The surface covered by this binder is a patchwork of loops and helices on an NAD(P)-dependent oxidoreductase from Streptosporangiales. The loops offer exposed backbone, acidic side chains and leucines, while the neighboring helices contribute several lysines and arginines. The binder is an 85-residue helical minibinder.

Target sequence: MNIAFVGLGHMGGPMAANLLRAGYFLTVHDLRREAATEHLGLGARWADSIADAVADADVLITMLPGPKQVTAVMGQVTLRPGATWIDMSTSTPEAARAFTADRLDAPVSGMAKGAQSGTLQIFVGGPSELYERFMPIFQAMGSTILHVGPHGAGYAVKLMINLLWFAHLVATTEVLTMGVKAGVDLGVLRDSLIASPANSTFLERDALSVLRHGDYDESFALALACKDLGLAVDLGRDVGVPVELSALVEQIYRRGKASFGDLAGEMAPMRLYEELAGIHLRIGDAA

Starting binder sequence: KSFDELLNPENDAELARFLRDKGYLDEKVGGKYPSDFLFSVLFLNDDEDEDTEEGKRRIRERRKRQMKQYYGEEIFQEIKEDFEQ

Predicted starting complex, target first:
Amino acid sequence: MNIAFVGLGHMGGPMAANLLRAGYFLTVHDLRREAATEHLGLGARWADSIADAVADADVLITMLPGPKQVTAVMGQVTLRPGATWIDMSTSTPEAARAFTADRLDAPVSGMAKGAQSGTLQIFVGGPSELYERFMPIFQAMGSTILHVGPHGAGYAVKLMINLLWFAHLVATTEVLTMGVKAGVDLGVLRDSLIASPANSTFLERDALSVLRHGDYDESFALALACKDLGLAVDLGRDVGVPVELSALVEQIYRRGKASFGDLAGEMAPMRLYEELAGIHLRIGDAA
Amino acid sequence: KSFDELLNPENDAELARFLRDKGYLDEKVGGKYPSDFLFSVLFLNDDEDEDTEEGKRRIRERRKRQMKQYYGEEIFQEIKEDFEQ
């Protein structure tokens, strides 16, 4: 089985490396030749063009920043009869709609660390028989592989996960800032919320990046978070669901991008609240 | 070709190659940000229409902003001068 892997960013790079370690033969392509250095050392072949990458491929895997890049790459692709396209990007059904051969949408969660360790969650949309056929490929990159529905369901589930995570960030930050300004110790406030139905995995786990370390998650750029929020809000319009709260979350995130720059970490919008209140949300801080 | 023209979306491979060959992708040059962070957003083009002159102009302005944030103003000016020599 010959795999073409296009997109060797901070997620795609480790994902492709794990496929190589599992014994798959890969042809790899990226705009940056240097992104493939590790993969070439593991036995991958480099392709200078998309057409060259897919010429002998039984499977094309794409891991790209968004739907415009997916559309641009797939506009250059002609797959062999019987070959399958697996898009693992955070993208939209619209970006994949024109591709009429076998395909799966299989976006992931687990950040760069999960990609490196082969423990990603993978959300697969498409026919059950394709899902089952390519399960070994998914198992090389992930530890939780879920068949979530027909074509497009994987994209939709991923967008909803990210949207809700960003909403938790905004709501949680506002609440923590108010409680601290009202004189509540941050650690006590956090523990009280965790012990209640108001808890979330964001509050209990992910917020600690900021609350203990002041790390606004430099592994995921704020511009990408804004892109994901825009895709989720657009999906709401497309399916006829009013997105009042989600639209507000997107605008708060876009204000964060305007304030802190495109390369700020995805948790940087927490700083909007900290700066307005004149505090830092840190556990053990004497603010 | 000017540095401004290099920032047009049809020149993505040339821009990437120039930055690599001149050492501007070295881990220490970016200091504050992860080494691949710039490329995770530089070629995104999500808010612009690549097929119009106005869209291309907006891409160039955004890329300058992103590069200045990544490298700082002084190194950004060195990159520009390095290309235009």

All structures and outcomes here come from computation, and none has been measured. Each variant makes one substitution in the parent sequence, meaning the best design so far, and is compared with it.

## Asp12Ser

Asp12 sits in the binder's second helix and has no lasting contact with the target. For Asp12Ser, the model expects binding to hold. Serine stays clear of the target too, so the lost negative charge probably has little bearing on the interface. The parent sequence keeps Asp12.

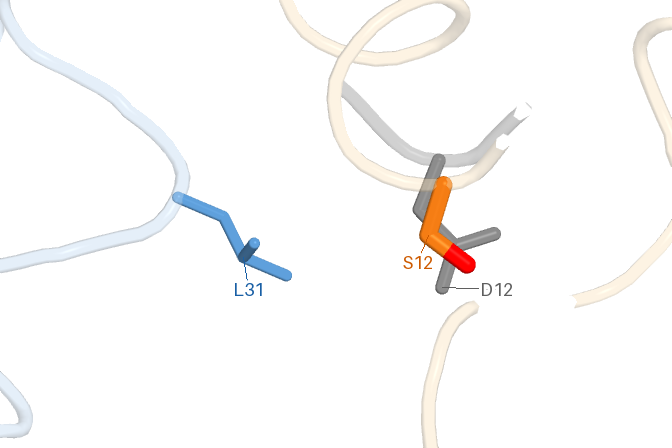
Asp12Ser, with the old side chain in gray, the new one in orange and the target's Leu31 in blue. The close-ups each come from a single predicted structure, whose polar contacts are dashed; the discussion ignores those that don't recur across predictions.

## Phe37Arg

Phe37, in the binder's third helix, lies against the target loop from Glu218 to Ala221 and against target Leu263. If Phe37Arg were made, binding would probably be improved.

The arginine hydrogen-bonds to the backbone of target Asp217, Ser219 and Leu263 while still resting on Ala221 and Leu263. Binder Leu44 also comes into contact with target Ala223. Loops often leave backbone carbonyls exposed, and arginine can donate hydrogen bonds to them where phenylalanine cannot, which likely explains the gain. Arg37 joins the parent sequence.

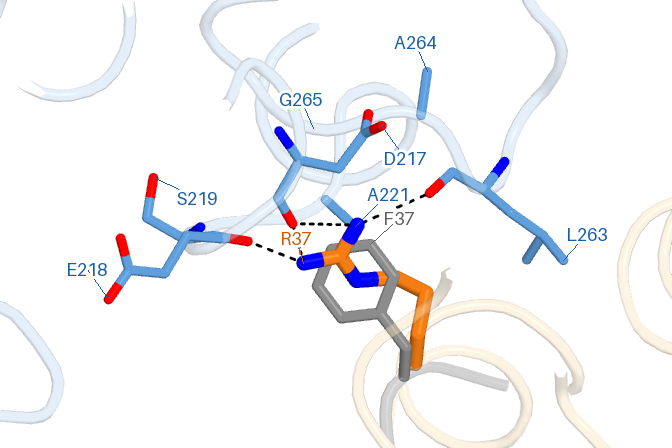
Phe37Arg among target residues including Asp217, Ser219, Ala221 and Leu263.

## Phe39Met

Phe39, also in the third helix, leans on target Arg32. With Phe39Met, the resulting binder is predicted to be about as tight as the parent sequence.

Methionine finds no stable partner, and binder Ala16 and Leu44 lose touch with target Leu31 and Ala223, respectively. Aromatic rings often pair well with arginine, but this pairing seems to add little. Phe39 stays.

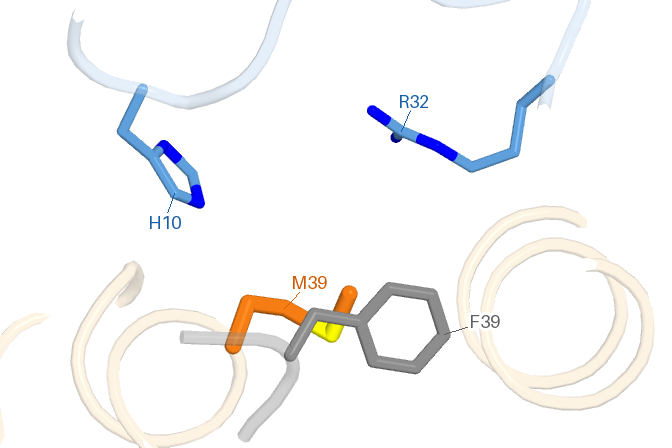
Phe39Met with the target's His10 and Arg32.

## Asp46Pro

Asp46, in the loop after the binder's third helix, touches target Lys227 and makes a backbone hydrogen bond to target Lys68. The prediction for Asp46Pro is a binder roughly on par with the parent sequence.

Proline keeps the Lys227 contact but loses the hydrogen bond. Binder Leu44 trades target Ala223 for Pro65, and binder Val41 leaves target Leu263. These shifts may roughly cancel, and the substitution is not kept.

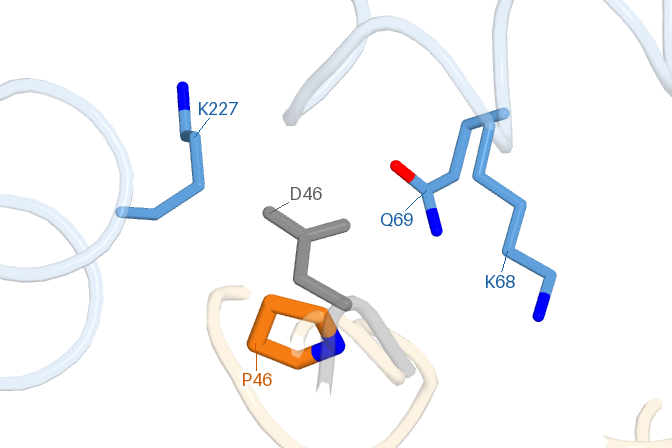
Asp46Pro with the target's Lys68, Gln69 and Lys227.

## Gln66Val

Gln66, in the binder's fourth helix, sits against target Asp262 and hydrogen-bonds to it. The binder with Gln66Val is predicted to outbind the parent sequence by a wide margin.

Valine gives up the hydrogen bond but nestles against both Asp262 and Leu263. Around it, binder Arg62 forms a salt bridge with Asp262, binder Val41 reaches the same aspartate, and binder Tyr33 meets target Ala264, although Arg37 no longer rests on Leu263. A compact nonpolar side chain probably lets this target loop settle more snugly, with Arg62 serving as the aspartate's polar partner. Val66 is carried forward.

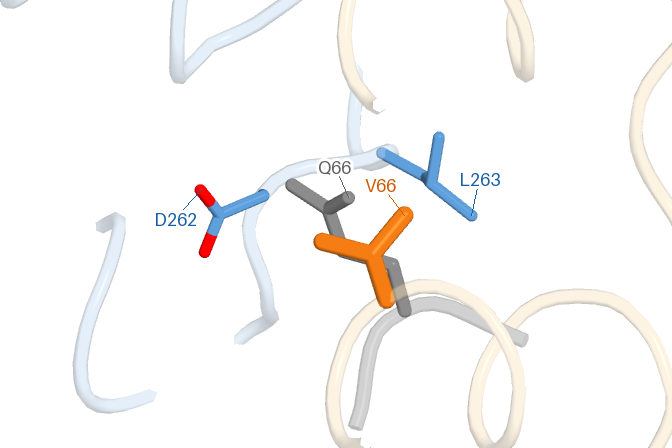
Gln66Val with the target's Asp262 and Leu263.

## Arg20Glu

Arg20, in the binder's second helix, lies against target Glu34. For the charge reversal Arg20Glu, the model expects binding to rise.

The glutamate fits along target Arg32, Arg33 and Glu34 and hydrogen-bonds to the backbone of Arg33 and Glu34. Binder Leu25 also gains contact with Arg32. Backbone NH groups at the start of a helix are good partners for a carboxylate. Together with the nearby arginines, they plausibly outweigh the repulsion from Glu34. Glu20 enters the parent sequence.

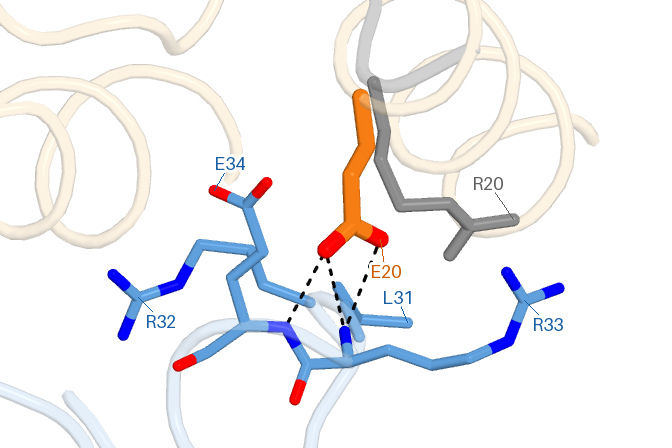
Arg20Glu with the target's Leu31, Arg32, Arg33 and Glu34.

## Lys32Leu

Lys32, in the loop before the binder's third helix, forms a salt bridge with target Asp217. If Lys32Leu were made, binding would probably be compromised.

Leucine makes no lasting contact with the target, and neighboring Tyr33 loses its hold on target Ala264. The likely cost is the salt bridge, which a nonpolar side chain cannot replace. Lys32 stays.

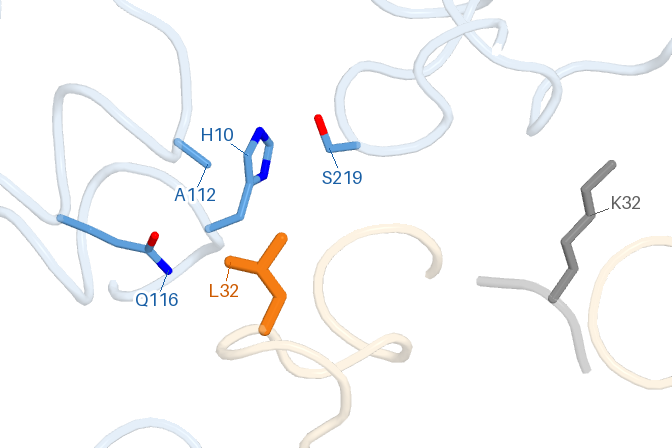
Lys32Leu, with the old binder overlaid on the new pose and the target's His10, Ala112, Gln116 and Ser219 drawn.

## Arg17Lys

Arg17, in the binder's second helix, has no consistent partner on the target. Arg17Lys gives a binder modeled as about as tight as the parent sequence. Lysine keeps the positive charge and likewise does not engage the target, so the interface presumably sees little difference. Arg17 remains.

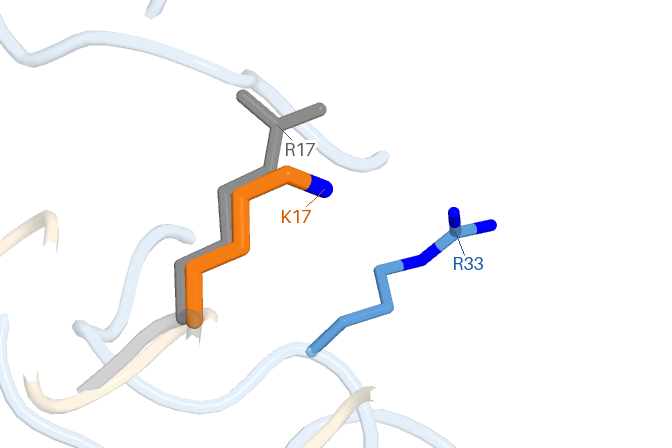
Arg17Lys with the target's Arg33.

## Glu48Leu

Glu48, in the loop after the binder's third helix, makes a backbone hydrogen bond to target Lys68. Glu48Leu is computed to leave binding about level with the parent sequence.

Leucine only grazes Lys68, and the loop's contacts shift. Binder Asn45 loses its hydrogen bond to Lys68, and binder Asp47 its salt bridge to target Arg254. Binder Asp46 leaves target Lys227 and pairs with target Lys257, while nearing the like-charged Asp262. The new salt bridge may offset the losses. The parent sequence is unchanged.

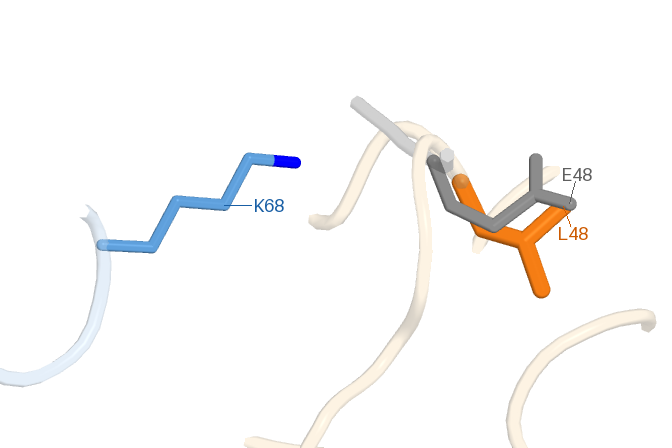
Glu48Leu with the target's Lys68.

## Arg17Asp

Arg17Asp reverses the charge at a second-helix position where arginine does not engage the target. This binder is predicted to match the parent sequence.

Aspartate does form a salt bridge with target Arg33. An exposed ion pair must compete with water, which may be why this one brings no clear benefit. Arginine, lysine and aspartate all fare alike here, and Arg17 is retained.

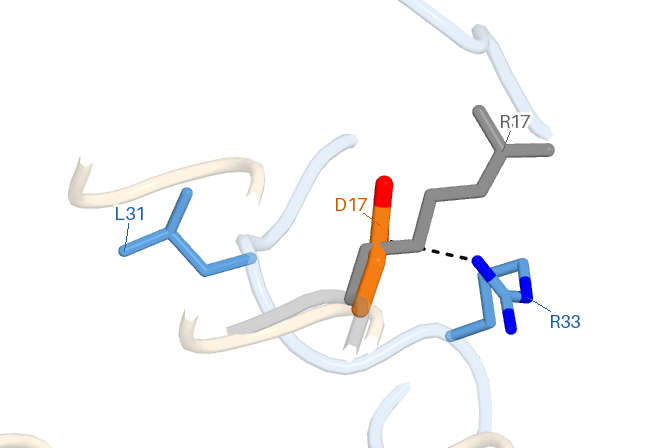
Arg17Asp with the target's Leu31 and Arg33.

## Tyr70Leu

Tyr70, in the binder's fourth helix, presses against target Leu263. For Tyr70Leu, the model expects binding to fall.

The new leucine scarcely reaches Leu263, although binder Arg37 settles back onto it. Farther away, binder Ala16 and Asp36 lose their packing against target Leu31 and His10, respectively, and binder Lys32 ends up near the like-charged target Arg271. The large ring probably covers Leu263 and helps seat the binder in a way the shorter side chain cannot. Tyr70 stays.

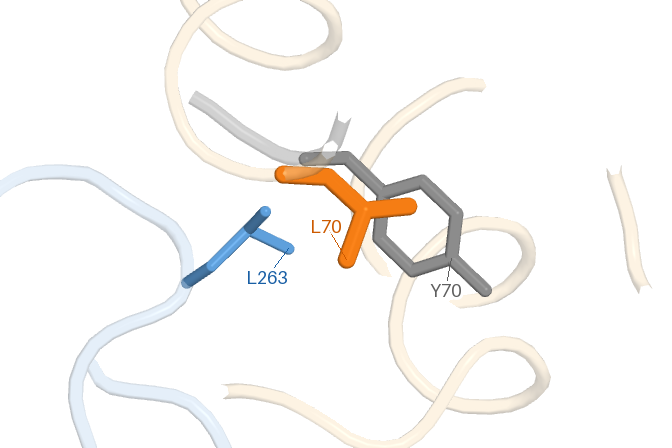
Tyr70Leu with the target's Leu263.

## Glu50Ile

Glu50, a binder loop residue, just brushes target Lys68. If Glu50Ile were made, predicted binding would be essentially untouched. Isoleucine has no steady contact with the target, which suggests that the glutamate's glancing one matters little. The substitution is not carried forward.

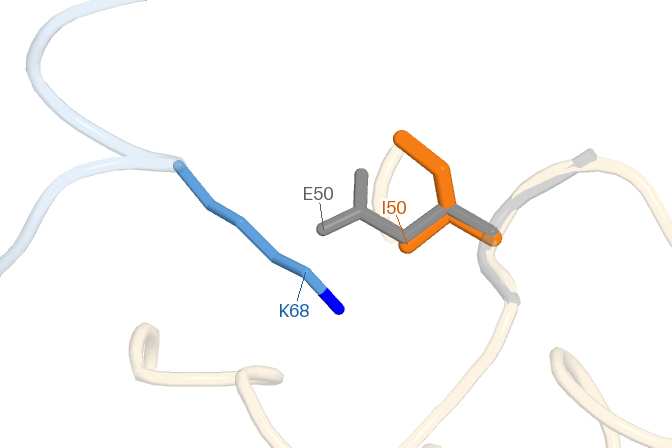
Glu50Ile with the target's Lys68.

## Glu48Asp

Glu48Asp shortens the binder loop residue that makes a backbone hydrogen bond to target Lys68. The resulting binder is expected to be as tight as the parent sequence, or nearly so.

Aspartate preserves both the charge and the bond. Since leucine loses both and fares similarly, neither appears essential at this position. Glu48 remains.

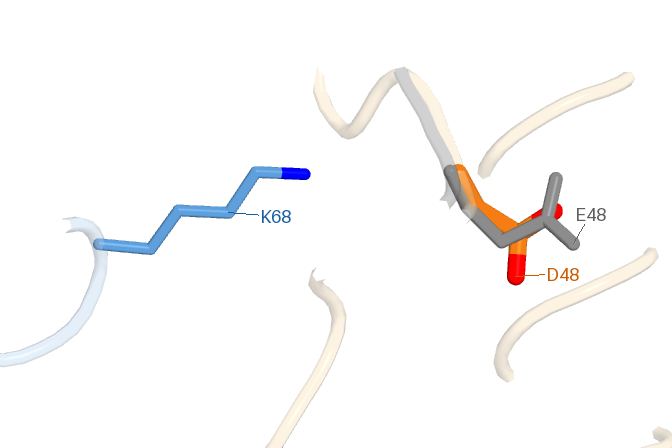
Glu48Asp with the target's Lys68.

## Ser35Gln

Ser35, in the binder's third helix, makes only faint contact with target Arg32. The forecast for Ser35Gln is binding on par with the parent sequence.

The longer glutamine hydrogen-bonds to target Arg32 and Glu34. Pinning down a flexible side chain and stripping away its water may cost about as much as those bonds return. Ser35 stays.

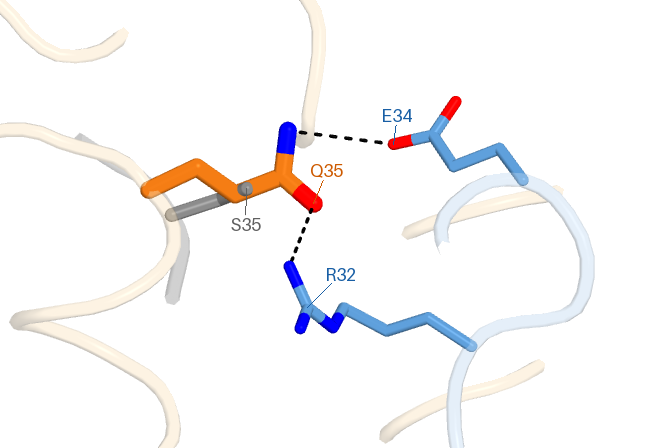
Ser35Gln with the target's Arg32 and Glu34.

## Ala13Glu

Ala13, in the binder's second helix, lies just within reach of target Leu31. The binder with Ala13Glu roughly matches the parent sequence in predicted binding.

Glutamate skims target Leu31 and Gln76, probably too lightly to matter. Elsewhere, the salt bridge between binder Arg62 and target Asp262 disappears, and the contacts do not explain why this carries no evident cost. Ala13 is kept.

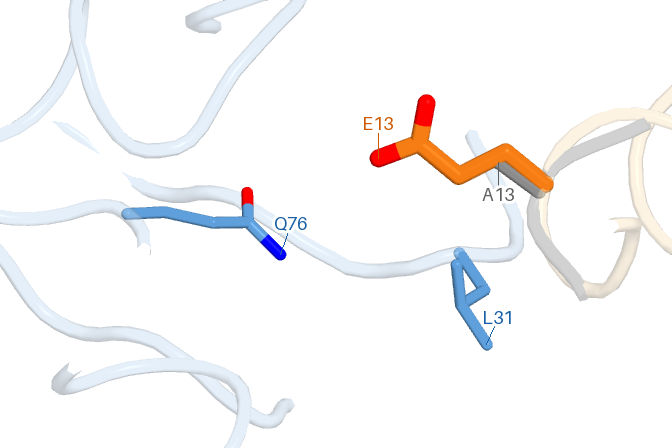
Ala13Glu with the target's Leu31 and Gln76.

## Phe43Leu

Phe43, in the binder's third helix, rests on target Leu31 and makes a backbone hydrogen bond to the target's Gln69. For Phe43Leu, the model expects binding to hold.

Leucine keeps both interactions, and binder Arg37 regains its packing against target Leu263. A nonpolar side chain without a ring seems sufficient here. The parent sequence keeps Phe43.

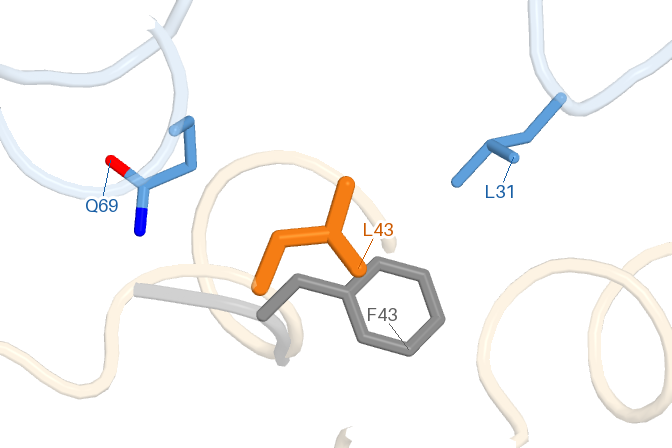
Phe43Leu with the target's Leu31 and Gln69.

## What this target wants from a binder

The best design of the series combines Phe37Arg + Gln66Val + Arg20Glu. It is predicted to bind far better than the starting design, and its interface is modeled with confidence.

Final binder sequence: KSFDELLNPENDAELARFLEDKGYLDEKVGGKYPSDRLFSVLFLNDDEDEDTEEGKRRIRERRKRVMKQYYGEEIFQEIKEDFEQ

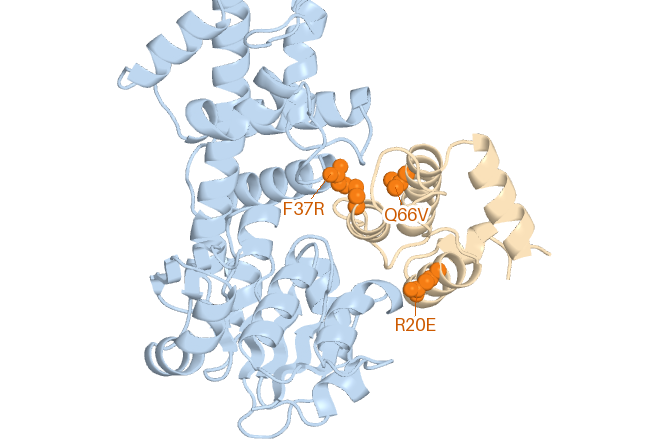
The final complex, with the target in pale blue, the binder in pale orange and the side chains that differ from the start as orange spheres.

Above all, the predictions favor a close fit around the target's Asp262 and Leu263. That means a compact nonpolar valine at binder position 66 and a large aromatic ring at position 70, with the binder's Gln69 hydrogen-bonding to the backbone of the same loop.

They also favor charged side chains with well-placed partners. Binder Arg37 bonds to the target's loop backbone at Asp217, Ser219 and Leu263, binder Glu20 bonds to the backbone of target Arg33 and Glu34, and binder Lys32 pairs with target Asp217. The binder's Asp36, Val41 and Leu44 also line the interface, though, like its Gln69, they are not varied here.

Leucine in place of binder Lys32 or Tyr70 is predicted to weaken binding and is best avoided. Binder positions 12, 13, 17, 35, 39, 43, 46, 48 and 50 tolerate the substitutions tried, and extra polar contacts from positions 17 and 35 bring no predicted gain. On this surface, the predictions favor side chains that satisfy exposed target backbone and pack closely around Leu263.